The target was 2-iminobutanoate/2-iminopropanoate deaminase isoform X2 from aphids (Aphididae), possibly just one domain of it. The site lay on two helical stretches and their neighbouring loops, and the binder was a nanobody.

Target sequence: MAGQAVKYGDTVYLSGALGLDVNTGKLVEGGAGPETTKALENIQRILEASQSSFRSVVKTTVLLADIKDGPTVNEIYKQFFVQPYPARAMFQVANLPLGAKIEIEVVAAVNK

Starting nanobody: EVQLVESGGGLVQAGGSLRLSCVASGITVEKNSMAWYRQPPGNERDWVATILLKGTIYADSVKGRFTVSRDNAKNTLYLQMNSLEPEDTATYYCWDVKDSIWGQGTLVTVSS

Predicted structure:
Amino acid sequence: MAGQAVKYGDTVYLSGALGLDVNTGKLVEGGAGPETTKALENIQRILEASQSSFRSVVKTTVLLADIKDGPTVNEIYKQFFVQPYPARAMFQVANLPLGAKIEIEVVAAVNK
Amino acid sequence: EVQLVESGGGLVQAGGSLRLSCVASGITVEKNSMAWYRQPPGNERDWVATILLKGTIYADSVKGRFTVSRDNAKNTLYLQMNSLEPEDTATYYCWDVKDSIWGQGTLVTVSS
């Protein structure tokens, strides 16, 4: 599990997720593409455990090690979200943990 | 439990083609992100491609030469490799991104 979740009221707040293989504790190889795919799969597991889903996500924050990876990340991101799309911020940061290329933070509603 | 079995490796001359298969059980290839990785002799494992629900991303070194596809009826992932080069020599593994499960691998040797 790459992140943690905190529920408050009808809302769950996820820690930023990395493209971590939870069995090894290492980032998946291949750069931003594979890391984004794995990060979103990790988020899916946390959302499901929190009685939520991608459909219930209201806000995402996408942190990039290099803004030039934005198009690659977007191609993958759009395969996980459906309407209504969450509000989103995407920007480059100086460094990410473990030398990651991407980190994704999510806020979602709990399914009723 | 998830199991992945690769096959189709062998010896091929440079410029040739080969198709690898990965038969899955315990998951459906239709509904899961899947990947191909390879490990050249004496080297670290390299990412090759990731197939998502609606698209596929490729490492730059194989773009235009390799194609990933699914046969949902056979629950099988394919890697079609064209224009093979000696540098493509490796053991090829399929990988279930969500569960972080590897197959046993299939050896491809490209002779000059």

The target's helical stretches ran from Gly33 to Glu41 and from Thr72 to Phe80, with Asp21, Val28 and Glu29 in a nearby loop. Numbering is sequential along each chain and follows no antibody scheme. All structures and binding changes here were computed by a model that predicts and rates the interface; none was measured. Each candidate carried one edit to the incumbent, the best design so far.

## Candidate 1: position 57

I57Q made a far poorer predicted binder. In CDR2, Ile57 had rested against the target's Gly33 and Ile76, whereas the glutamine variant could not be placed reliably. A polar amide probably suited that nonpolar patch badly.

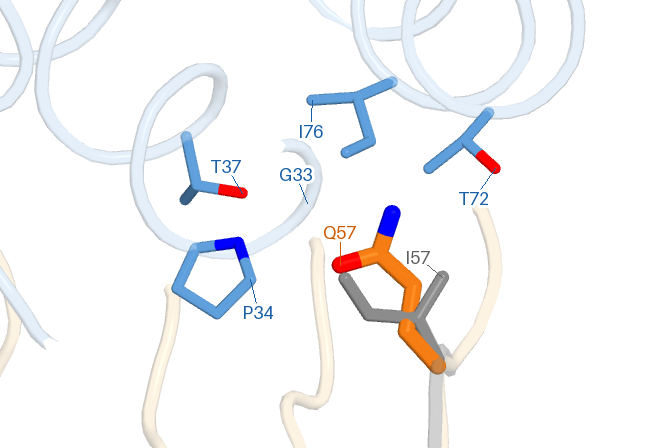
I57Q overlaid on the earlier pose near target Gly33 and Ile76, with the old side chain gray, the new one orange and target residues blue. These views use one predicted model apiece and draw its polar contacts as dashes; a bond that most other predictions lack is treated as absent in the text.

## Candidate 2: position 52

With L52I, the modelled interaction was essentially unchanged. Leu52 of CDR2 lay against the target's Thr37, Ile76 and Gln79. Isoleucine, equally large and hydrophobic, kept those contacts and reached Phe80 without evident benefit, so leucine stayed.

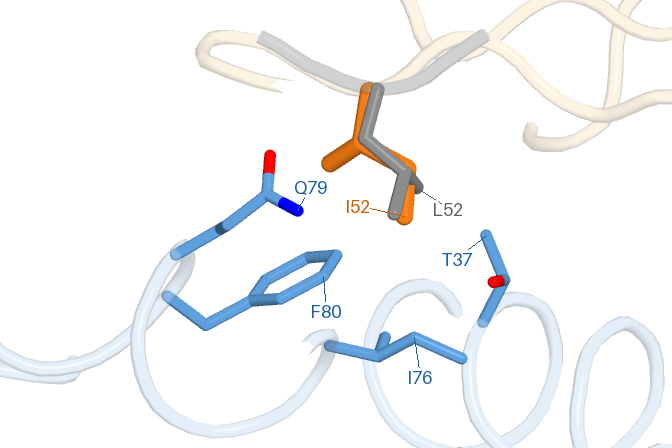
L52I beside target Thr37, Ile76, Gln79 and Phe80.

## Candidate 3: position 99

D99G was predicted to destabilize the complex severely. Asp99 in CDR3 had formed a salt bridge with the target's Arg45, and the glycine variant had no dependable pose. Losing the charge may have removed an anchor, and glycine may also have loosened the loop.

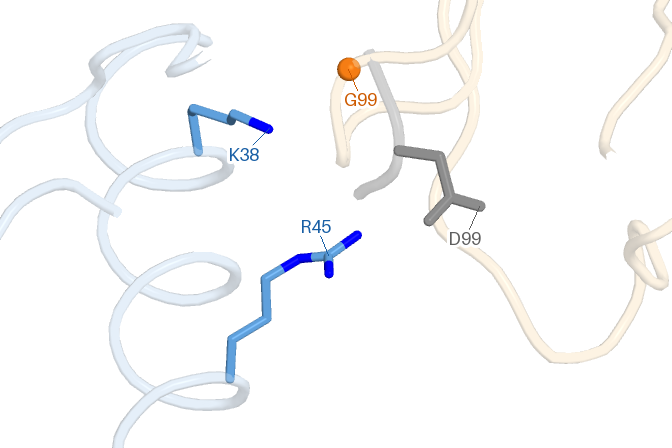
D99G overlaid on the earlier pose, near target Lys38 and Arg45.

## Candidate 4: position 100

The modelled interaction became much weaker with S100P. Ser100, also in CDR3, had hydrogen-bonded to the target's Asp21 and Lys38. Proline has neither a hydroxyl nor a backbone NH to offer, which may be why no convincing complex emerged.

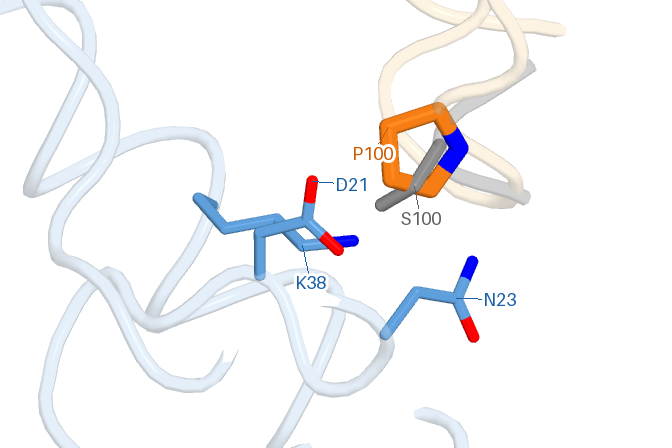
S100P overlaid on the earlier pose, near target Asp21, Asn23 and Lys38.

## Candidate 5: position 98

K98N gave a much poorer predicted binder. Lys98 in CDR3 had made backbone hydrogen bonds to the target's Lys38 and Arg45 while lying against the latter. With asparagine, the pose became uncertain. Shortening the side chain may have cost that packing, but asparagine could in principle make the same backbone bonds, so the explanation was incomplete.

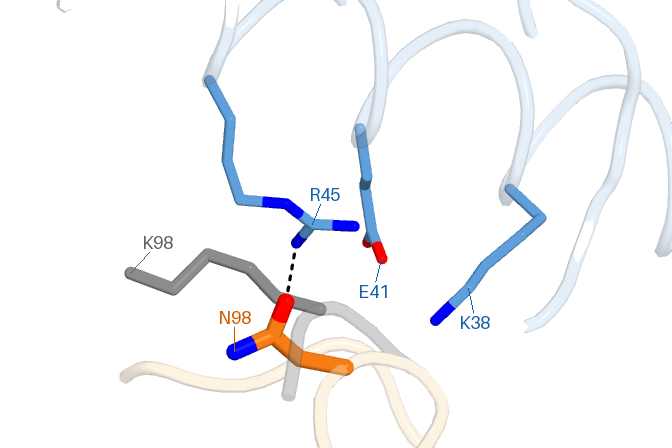
K98N near target Lys38, Glu41 and Arg45.

## Candidate 6: position 100

S100V was predicted to destabilize the complex greatly, and it left no trustworthy pose. Like proline, valine lacks the hydroxyl that serine presented to the target's Asp21 and Lys38. Together, the two edits suggested that this charged spot needed a small polar partner.

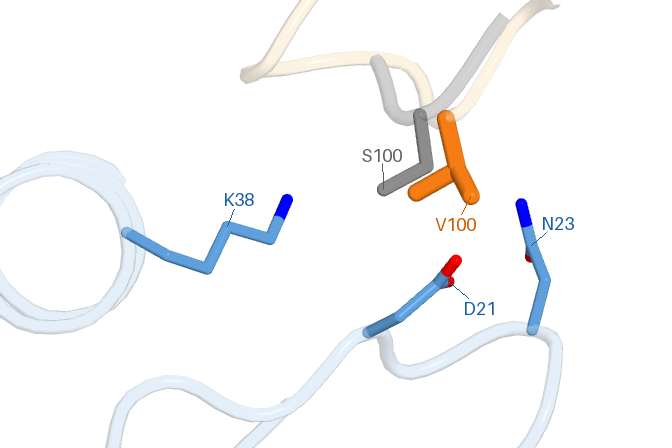
S100V overlaid on the earlier pose, near target Asp21, Asn23 and Lys38.

## Candidate 7: position 33

After S33L, the modelled interaction was far weaker. Ser33 in CDR1 had hydrogen-bonded to the target's Glu41, and the leucine variant found no reliable position. A hydrocarbon side chain may have left that carboxylate short of a partner.

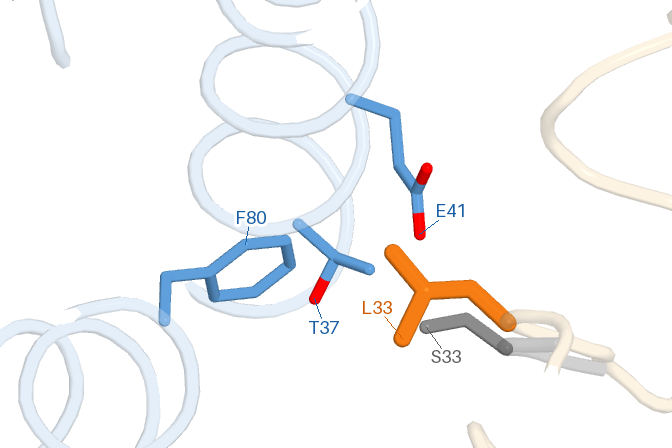
S33L overlaid on the earlier pose, near target Thr37, Glu41 and Phe80.

## Candidate 8: position 50

T50E produced a far poorer predicted binder. Thr50 in CDR2 had sat against the target's Thr37; with glutamate, the binding arrangement was unresolved. Burying a longer, charged side chain against this largely uncharged patch was plausibly too costly.

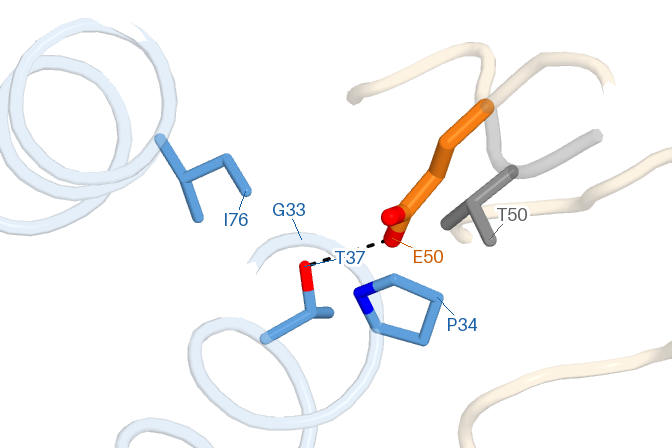
T50E near target Gly33, Pro34, Thr37 and Ile76.

## Candidate 9: position 33

S33W was predicted to destabilize the complex. Tryptophan traded serine's hydrogen bond for packing against the target's Thr37, Glu41 and Phe80. The binder's Arg45 gained a salt bridge to target Glu29, but its Leu52 lost contact with target Thr37, and its Ile57 with target Gly33.

The larger tryptophan fared less badly than leucine, so bulk alone was no explanation. Both lost the hydrogen bond, and tryptophan's packing perhaps partly compensated.

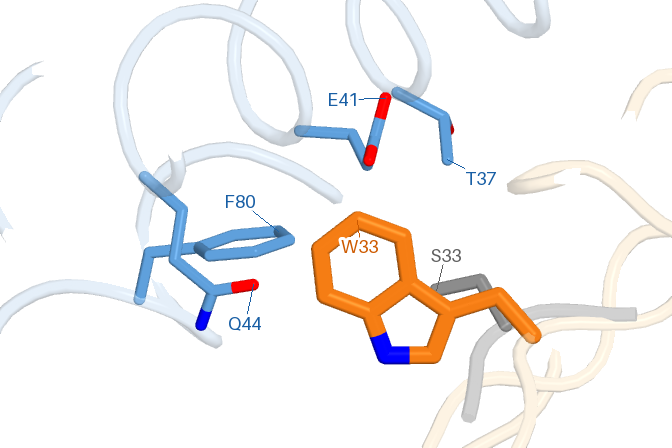
S33W beside target Thr37, Glu41, Gln44 and Phe80.

## Candidate 10: position 99

With D99S, the modelled interaction got weaker. The nanobody adopted a different pose, in which Ser99 only grazed the target's Val22 and the salt bridge to target Arg45 was gone. Serine cost less than glycine, but both results suggested that the charge helped hold the starting pose. The starting design remained the incumbent.

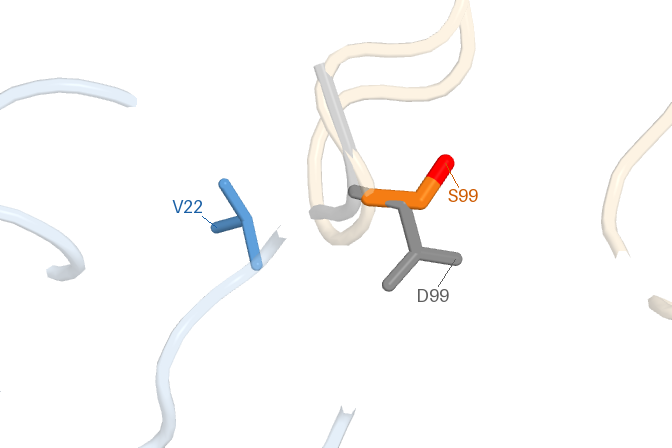
D99S near target Val22, with the old binder overlaid on the new pose.

## Candidate 11: position 57

I57V made a better predicted binder and became the incumbent. Valine, one carbon smaller, kept the contact with target Ile76 and exchanged Gly33 for Glu75 as the pose shifted.

In the binder's framework, Tyr37 now reached target Pro34 and Trp47 reached target Gly33. The binder's Arg45 paired with target Glu29, and its Glu44 no longer sat near that like charge. Meanwhile, its Leu52 and Val97 gave up packing against target Thr37 and Lys38, respectively. The gain probably came from this overall reseating, since the same salt bridge had not rescued S33W.

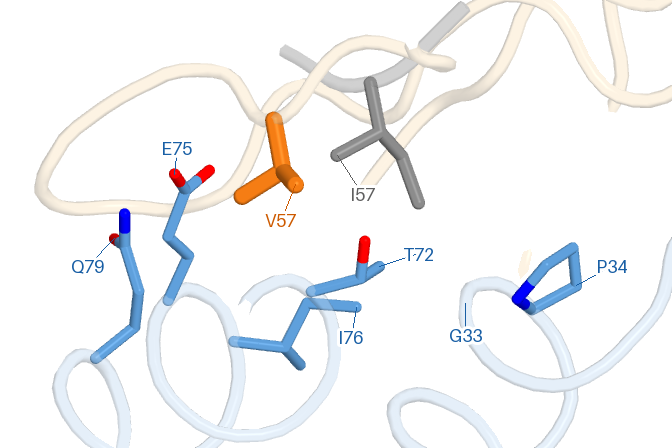
I57V beside target Gly33, Glu75 and Ile76.

## Candidate 12: position 52

L52F, added to I57V, was predicted to stabilize the complex further and was carried forward. In the shifted pose, Leu52 had touched only the target's Ile76 and Gln79. Phenylalanine kept both, regained Thr37 and added Phe80. Its broad ring apparently filled the space between the helices well enough to outweigh a lost backbone hydrogen bond from the binder's Lys54 to target Gln79.

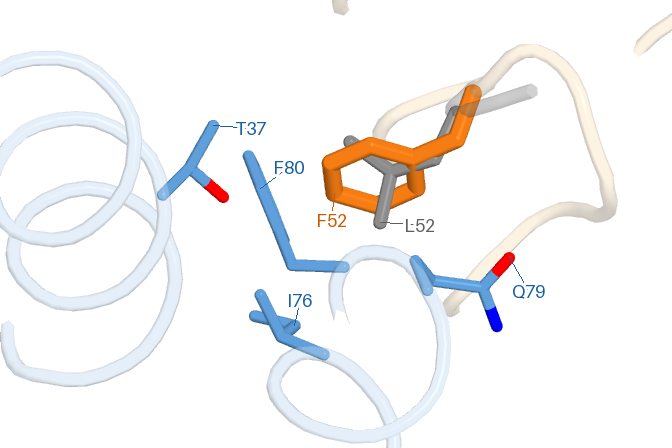
L52F among target Thr37, Ile76, Gln79 and Phe80.

## Candidate 13: position 55

The modelled interaction grew much weaker with G55Y. Gly55 in CDR2 had made a backbone hydrogen bond to the target's Gln79, while the tyrosine variant could not be positioned with confidence. Glycine allows close approaches and unusual backbone angles, either of which tyrosine may have prevented.

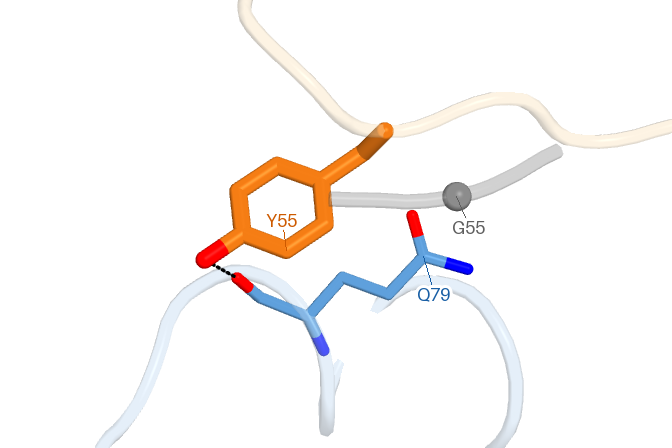
G55Y near target Gln79.

## Candidate 14: position 98

K98S was neither a better nor a poorer predicted binder, and it was not kept. In this incumbent, Lys98 merely brushed the target's Lys38 and Glu41. Serine formed a hydrogen bond to Glu41 for no net gain. The contrast with K98N might have reflected the different side chain, or the smaller role of this position in the newer pose.

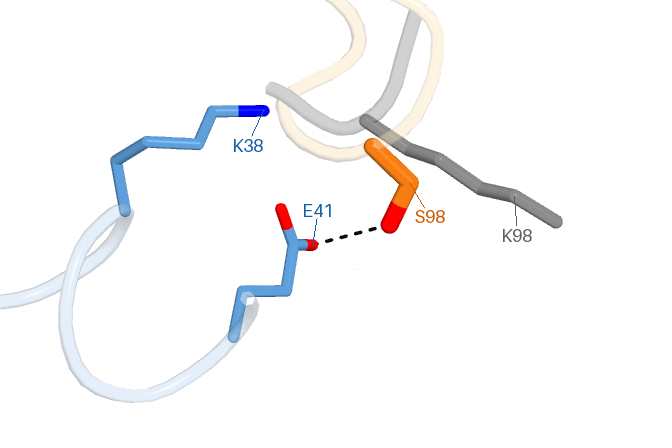
K98S near target Lys38 and Glu41.

## Candidate 15: position 52

F52I was predicted to destabilize the complex sharply. Isoleucine held on to the target's Gln79 and Phe80 but lost Thr37 and Ile76. New contacts elsewhere, including a hydrogen bond from the binder's Ser33 to target Glu41, did not compensate. Isoleucine had matched leucine in the starting design, but in this background it seemed unable to span the space that the ring filled.

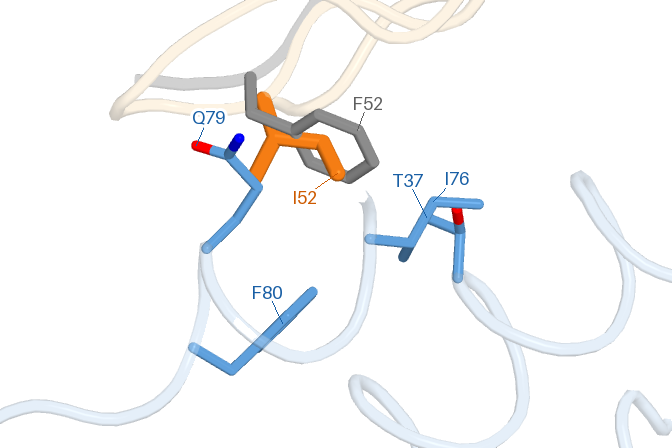
F52I beside target Thr37, Ile76, Gln79 and Phe80.

## Candidate 16: position 32

N32H left the modelled interaction about where it was. Neither asparagine nor histidine at this CDR1 position kept a consistent contact with the target, which probably explained the indifference. The incumbent stood.

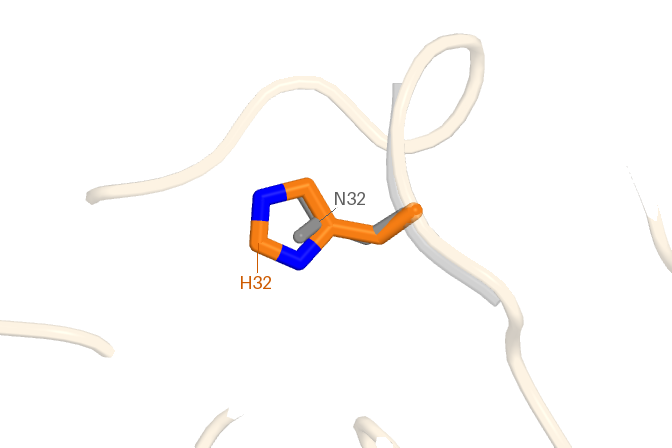
N32H, with no target residue close enough to be drawn.

## Candidate 17: position 55

G55I yielded a much poorer predicted binder, with no credible pose to replace the one in which Gly55 bonded to the target's Gln79. A branched side chain had now gone the same way as an aromatic one, suggesting that this backbone needed glycine's compactness or flexibility.

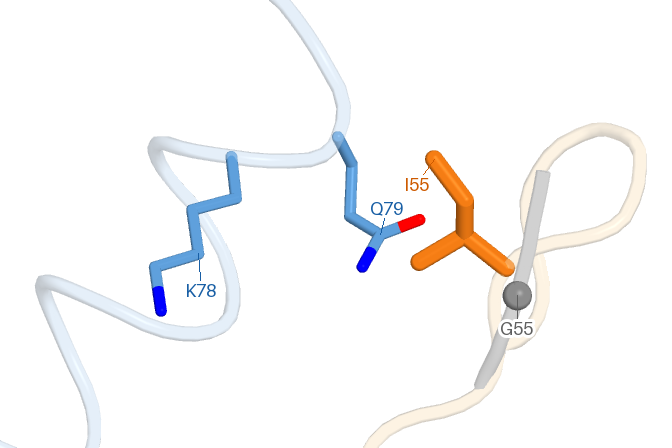
G55I overlaid on the earlier pose, near target Lys78 and Gln79.

## The design and its target

The best design overall was I57V+L52F, a far better predicted binder than the start, with a confidently modelled interface.

Final nanobody: EVQLVESGGGLVQAGGSLRLSCVASGITVEKNSMAWYRQPPGNERDWVATIFLKGTVYADSVKGRFTVSRDNAKNTLYLQMNSLEPEDTATYYCWDVKDSIWGQGTLVTVSS

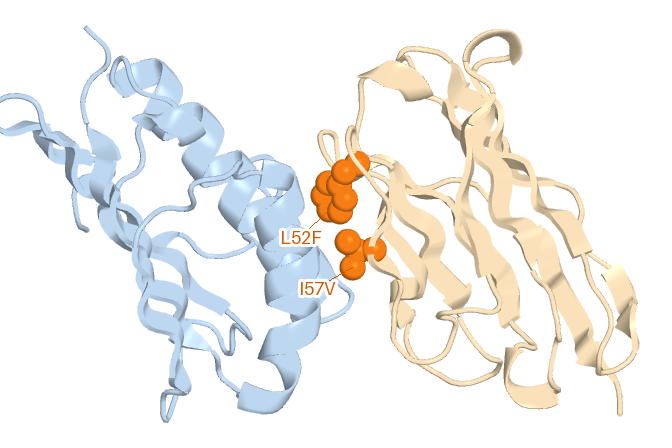
The whole final complex, with the target pale blue, the binder pale orange and the side chains that differ from the start as orange spheres.

At the target's helices, the predictions favored an aromatic ring at binder position 52 spanning Thr37, Ile76, Gln79 and Phe80. They also favored a small hydrophobe at 57 against Glu75, Ile76 and Gln79, and glycine at 55 for its backbone bond to Gln79.

The framework carried much of the rest, although no edit tested it. The binder's Trp47 covered target Gly30, Gly33, Pro34 and Thr72, and its Tyr37 met target Glu29 and Pro34. Its Arg45 and Lys63 supplied positive charges for target Glu29 and Glu75. In CDR3, Trp95 lay on target Val28, the Val97 backbone bonded to target Lys38, and Ser100 offered a small polar partner to target Asp21.

On the binder, the predictions argued against bulk at 55, glutamine at 57 and trading the ring at 52 for isoleucine. In the starting pose, they also disfavored hydrophobic replacements for Ser33 or Ser100, glutamate at 50, asparagine at 98 and removing the charge of Asp99.